Our target was the mRNA interferase toxin HigB.

Its sequence: MRVVAKRVLLAFGDKHPIARQALLAWHEEAIKAAWMTPQDIKARYATASFVGRNRVVFNIKGNDYRLIVAIAYRIGVVYIKFIGTHGEYDRIDAETVELE

The starting minibinder: DSKEERKEVKKRIYNYLKKSGFKPFINFLKKVSPYVVDVLLDVLAEALERMFNDKQIEKYVEKESKKNKVSKKDKESILKVALLAHKVLTGEPQ

The predicted pose of the binder on its target:
């Protein structure tokens, strides 16, 4: 997959060092992956949640962090939409959140 | 760089629509300049990233057509193809 954009994960990891290695590990797997359907993701990330508008919620470092992406499966692109703590995630709408 | 990321997404959109033989896009390529094709691809890249509805696509086409000094005829062609292609790119059923 093509991930748009790695810099968002790096910026969060700079503020949250505990999450950094887990986010980089996720990114390394995502760029190597050929996710063509939600099942391809579920096979690797059993705890991933699928929400509307082609969005996926990943659990990062157990339940401590949430990563939300939107996936354009037909062109192999993953858009980062949100990265935050579980508390920050509870205050947003996973289907509509946008990066600034 | 976000400009390089946008170029890659536009390339992927072009290749997908062309390889799939999506007739509205193929006919569009025959009728307009490469400059107008690039405007369409930029519209589709933004629409896909934001998951625009039809009204949001219309507004964005108007904005981009003014910015890029696209003719009224070419703007209408962009809008028509963008509405159809966006549904194909998102996998919505006919």

Every structure and effect here was computed, by comparing predicted interfaces, and none was measured.

The first design combined R12W in binder helix 1 with R50L in helix 3, and it seemed to diminish predicted affinity. Arg12 had hydrogen-bonded to the backbone of HigB's Ile75 and Gly76, whereas tryptophan lay against the target's Arg2, Val4 and Val77. Leu50 gave up a salt bridge to HigB's Glu98. The new packing probably failed to repay the lost polar contacts, and the starting sequence remained our reference, the best design so far.

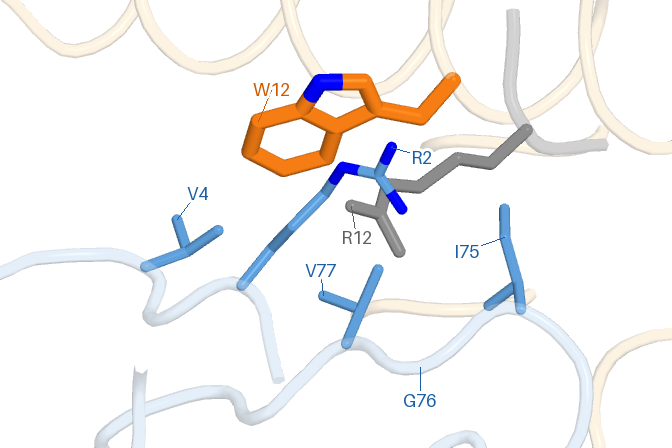
R12W, with the old side chain gray, the new one orange, and HigB's Arg2, Val4, Ile75, Gly76 and Val77 blue. Dashes in these pictures mark polar contacts in a single prediction; only those that persist from model to model count as bonds in the text.

Next came E49N in helix 3, which on this prediction would make binding no different. Like glutamate, asparagine rested against the target's Tyr79 and bonded through its backbone to Lys81. It added another hydrogen bond to that lysine, but the binder's Arg12 lost its bond to HigB's Gly76. The reference stood.

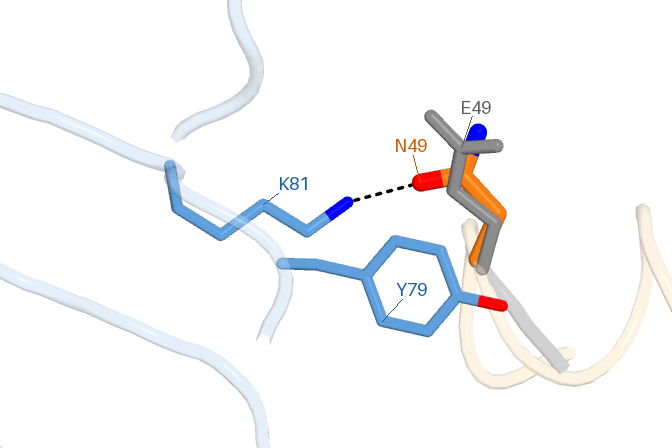
E49N beside HigB's Tyr79 and Lys81.

With V9S in helix 1 and L89Y and T90H in helix 5, the predicted interface was likely far worse than the reference's. Val9 had sat against HigB's Val77, while the other two positions only grazed the target. Losing that hydrophobic contact may have mattered, but the binder could not be placed reliably, so we had no new contacts to interpret.

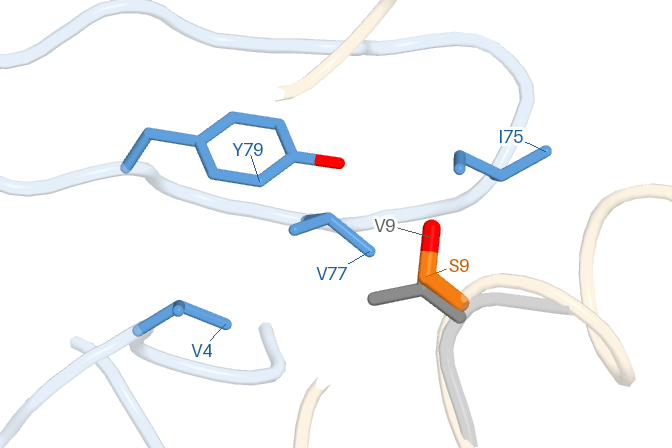
V9S, laid onto the earlier design's pose, near HigB's Val4, Ile75, Val77 and Tyr79.

For I13V in helix 1 with L48F and E49P in helix 3, we noted much weaker predicted affinity. Val13 scarcely reached HigB's Ile75, and Phe48 lost it altogether. Proline, which has no amide hydrogen, lost the backbone bond to the target's Lys81. Any of these losses could have contributed.

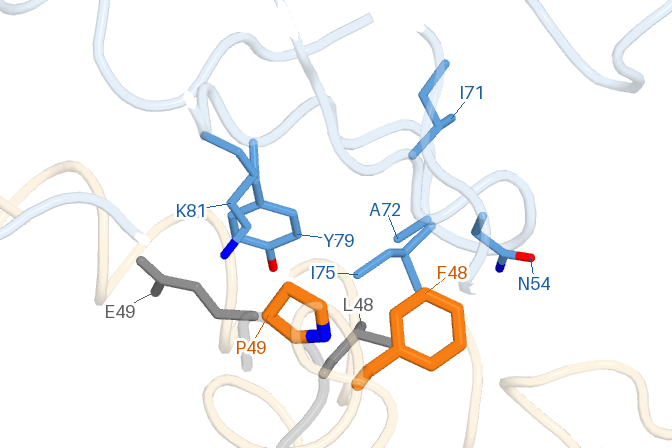
L48F and E49P near HigB's Ala72, Ile75, Tyr79 and Lys81.

Modelling E8D, L29I and E49N together suggested better binding, and this design became the reference. Asp8, in helix 1, gained a salt bridge to HigB's Arg2, and Asn49 again added a bond to the target's Lys81. Ile29, in helix 2, made no steady contact. The binder's Asp1 and Glu5 also settled against HigB's Val4, though Glu5 lost its bridge to the target's Arg7. No single mutation could take the credit.

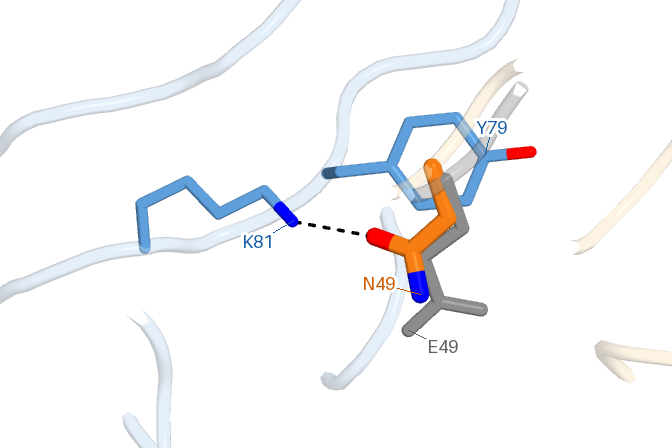
E49N with HigB's Tyr79 and Lys81.

M51Q, in the loop after helix 3, was expected to raise affinity, and it too was carried forward. Methionine had simply leaned on HigB's Arg53. Glutamine kept that contact and added hydrogen bonds with Arg53, involving both residues' backbones, and with the target's Arg55. An amide can both donate and accept hydrogen bonds, which probably suited this polar patch.

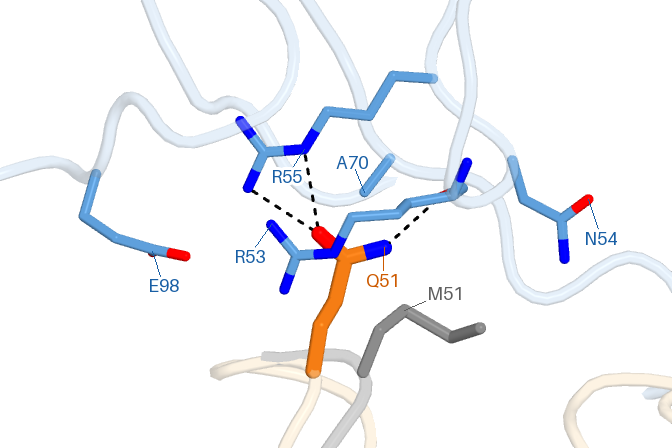
M51Q among HigB's Arg53, Asn54, Arg55, Ala70 and Glu98.

D8E, N49E and Q51S together appeared to cut predicted affinity sharply. The first two restored starting residues: Glu8 lost the bridge to HigB's Arg2, while Glu49 kept its position's contacts. Ser51 lost the hydrogen bonds to the target's Arg53 and Arg55, plausibly because it was too short. The binder's Val88 also lost its backbone bond to HigB's Arg74.

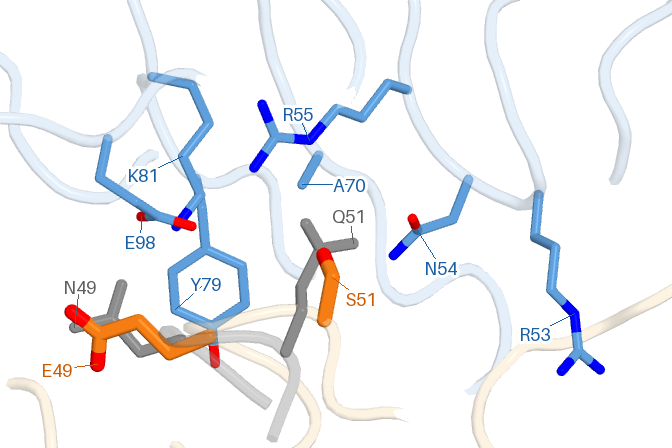
Q51S and N49E near HigB's Arg53, Arg55, Tyr79 and Lys81.

On the next prediction, D1S, R50V and Q51N would make binding weaker. At the binder's N-terminus, Ser1 let go of HigB's Val4, while position 50 was marginal both before and after. Asn51 retained an amide but, one carbon shorter, lost the bonds to the target's Arg53 and Arg55. That suggested reach mattered, although this design did not isolate it.

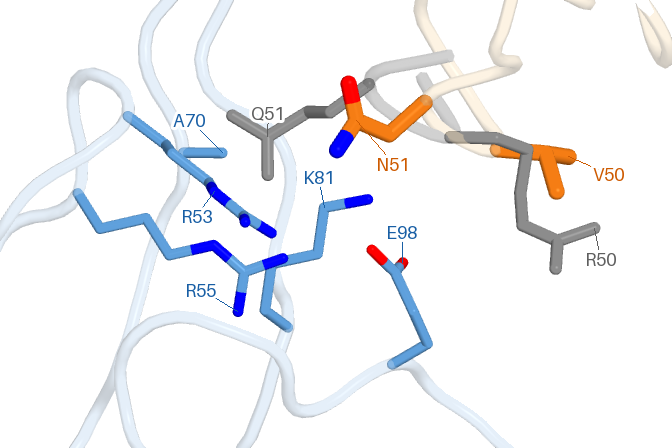
Q51N and R50V near HigB's Arg53, Arg55 and Glu98.

With D8E and Y16F, both in helix 1, the modelled interface was likely on a par with the reference, which stayed. Phenylalanine covered HigB's Arg74 and Ile75 as tyrosine had, so the hydroxyl looked dispensable. Glu8 lost the salt bridge to the target's Arg2 at no evident cost.

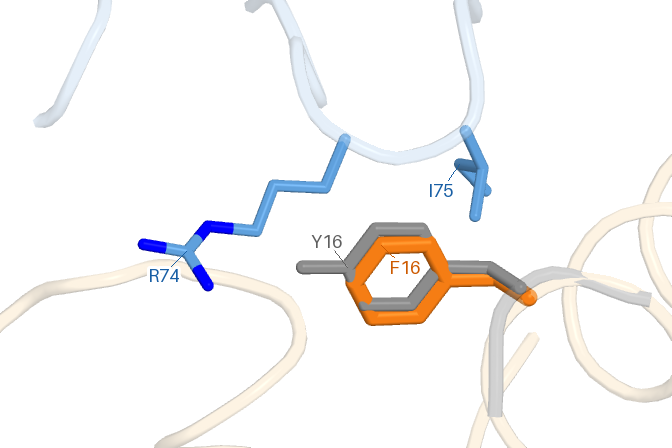
Y16F beside HigB's Arg74 and Ile75.

As for Y35K in helix 3, it left predicted affinity as it was and was not kept. Neither side chain made lasting contact with HigB, which probably explained the indifference.

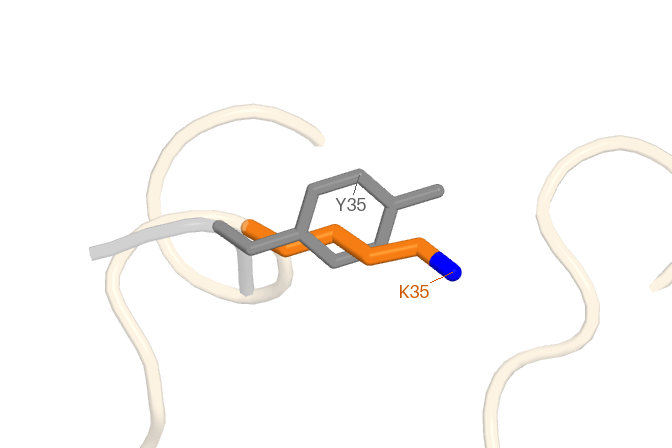
Y35K, with no target residue close enough to draw.

Evaluating Y16R, N49S and R50S suggested unchanged binding in the model, so the reference held. Arg16 still lay along HigB's Arg74 and Ile75, despite bringing like charges together. Ser49 preserved the contact with the target's Tyr79 and the backbone bond to Lys81, and position 50 stayed peripheral. The contacts at 49 apparently needed little side chain.

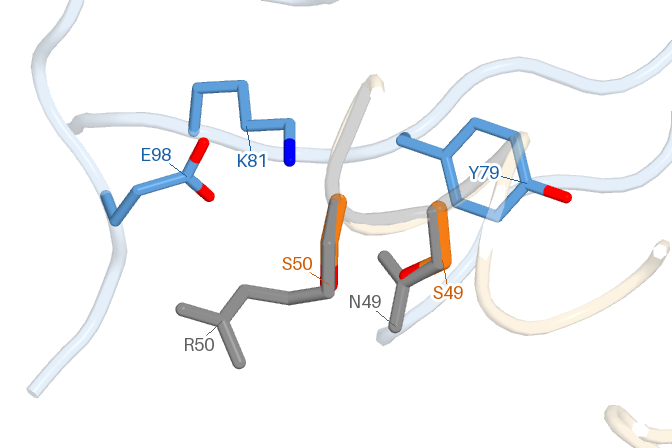
N49S and R50S near HigB's Tyr79, Lys81 and Glu98.

E5Q and D8G, in helix 1, were expected to leave affinity intact and were not adopted. Position 5 traded its contact with HigB's Val4 for a hydrogen bond to the neighbouring Val3 backbone. Gly8 surrendered the bridge to the target's Arg2, again hinting that it was optional.

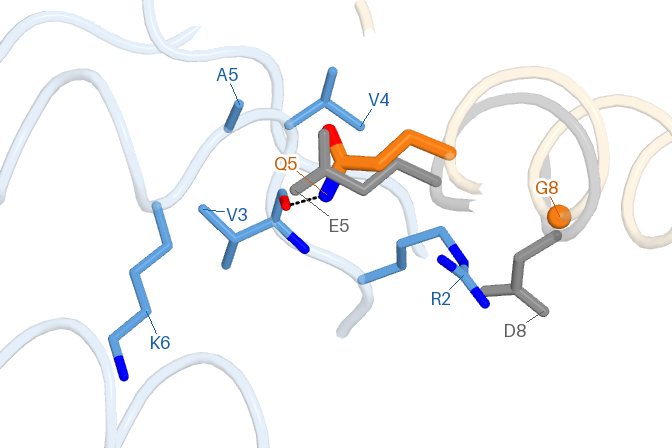
E5Q and D8G along HigB's Arg2, Val3 and Val4.

S77D, in binder helix 5, seemed to leave predicted affinity untouched and was set aside. Neither serine nor aspartate engaged HigB consistently, so the added charge presumably had no partner there.

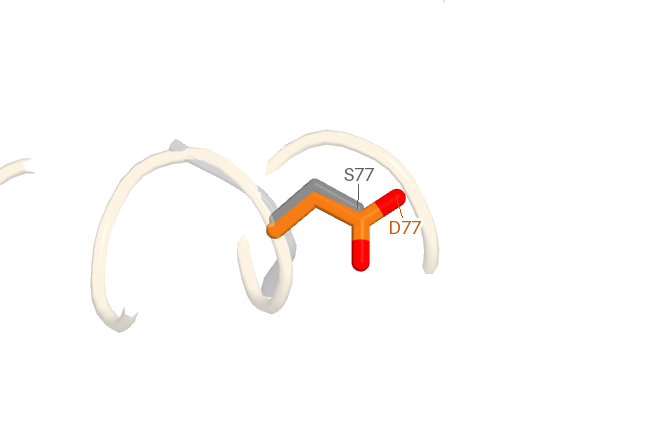
S77D, with no target residue near enough to show.

By prediction, L48I in helix 3 with T90Q in helix 5 would make binding no different. Ile48 kept HigB's Tyr79 and also reached its Ile75. Gln90 bonded to the target's Asn54 through its backbone, as threonine had. The extra packing brought no clear benefit, and the reference remained.

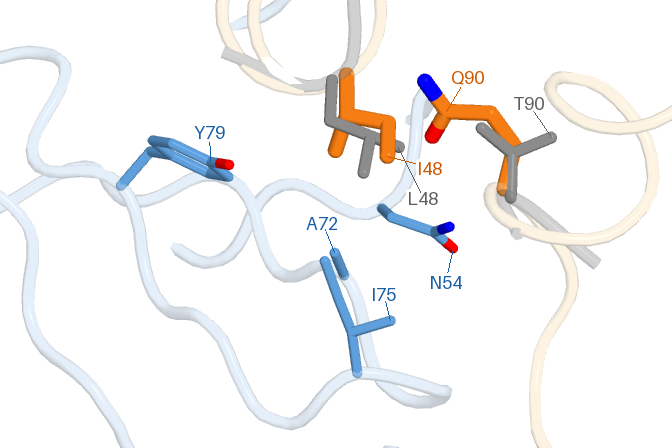
L48I and T90Q near HigB's Asn54, Ala72, Ile75 and Tyr79.

For D8G with N49D, the computed interface was likely equal to the reference's, and neither was retained. Gly8 lost the salt bridge to HigB's Arg2, while Asp49 formed one with the target's Lys81. The two may have cancelled, or both may have mattered little.

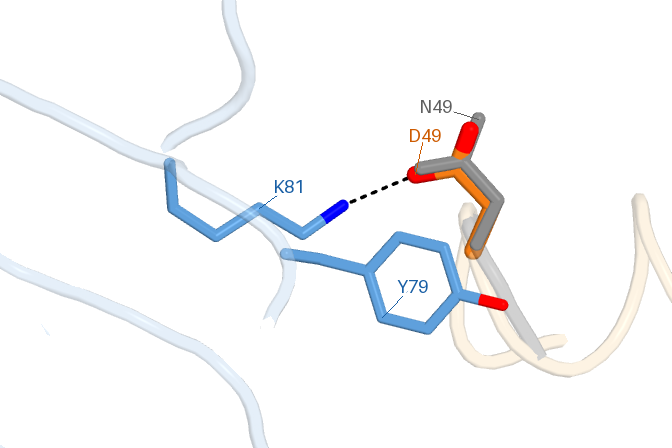
N49D beside HigB's Tyr79 and Lys81.

Turning to D1Y with R12D, we noted greatly weakened predicted affinity. Tyr1 lay against HigB's Val4 and Tyr79. Asp12 formed a salt bridge with the target's Arg2 but abandoned the backbone of its Ile75 and Gly76. Tryptophan had lost those same bonds, suggesting that arginine's long, hydrogen-donating side chain mattered, though neither replacement was tested alone.

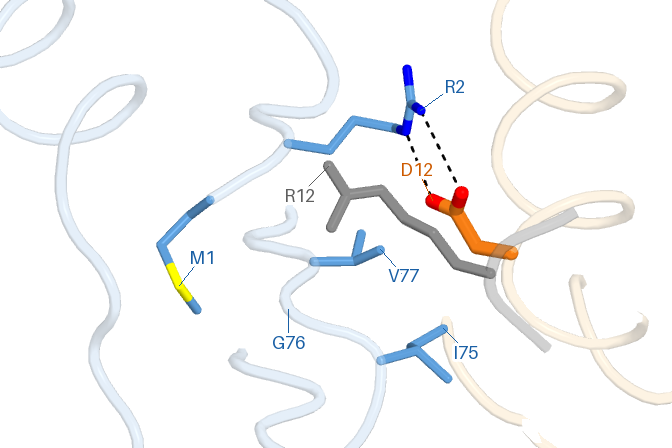
R12D near HigB's Arg2, Ile75, Gly76 and Val77.

Modelling D8E alone suggested unchanged binding, so Asp8 stayed. Glutamate touched HigB's Arg2 without the salt bridge, while the binder's Glu5 and Tyr16 gained polar contacts with the target's Arg7 and Arg74, respectively. This made Q51S the likelier cause of the earlier sharp drop involving D8E.

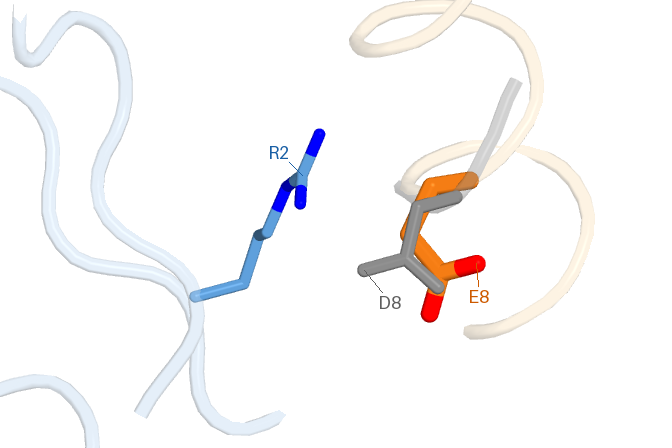
D8E beside HigB's Arg2.

N49Q with P93D was expected to raise affinity, and this design became the reference. Gln49 kept asparagine's contacts with HigB's Tyr79 and Lys81. In the binder's C-terminal loop, where proline had made no steady contact, Asp93 formed a salt bridge with the target's Arg74, and the binder's Glu5 regained its bridge to HigB's Arg7. These charge pairs offered a plausible explanation, but the two mutations were never separated.

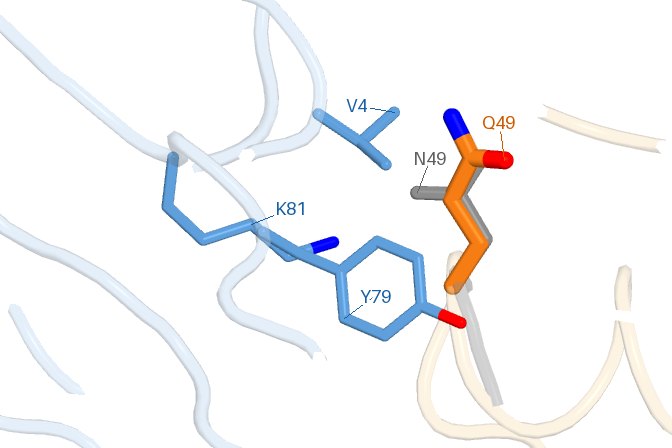
N49Q with HigB's Val4, Tyr79 and Lys81.

That design was the best overall. Carrying E8D, L29I, E49Q, M51Q and P93D relative to the start, it was predicted to bind far better, with a confidently modelled interface.

Its sequence: DSKEERKDVKKRIYNYLKKSGFKPFINFIKKVSPYVVDVLLDVLAEALQRQFNDKQIEKYVEKESKKNKVSKKDKESILKVALLAHKVLTGEDQ

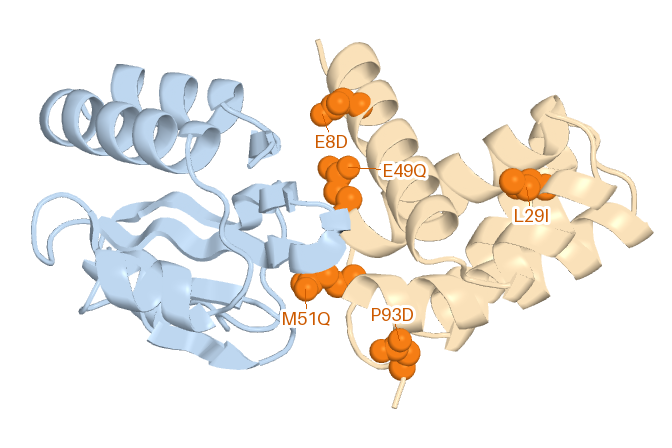
The final complex, with HigB pale blue, the binder pale orange, and side chains that differ from the start as orange spheres.

So what did HigB want from a binder? The predictions most clearly favored glutamine at binder position 51, long and polar enough to bond with the target's Arg53 and Arg55. Less directly, they favored Arg12 reaching the backbone of HigB's Ile75 and Gly76, and hydrophobic side chains at binder positions 9, 13 and 48 around the target's Ile75, Val77 and Tyr79. Position 16 accepted rings or a long side chain against HigB's Arg74, and an acid at 93 may have helped by pairing with that same arginine.

Binder position 8 was forgiving, as was 49 provided its backbone could bond to the target's Lys81. The things to avoid, all inferred from combined mutations, were proline at 49, shorter side chains at 51, replacing Arg12, and thinning the hydrophobic contacts.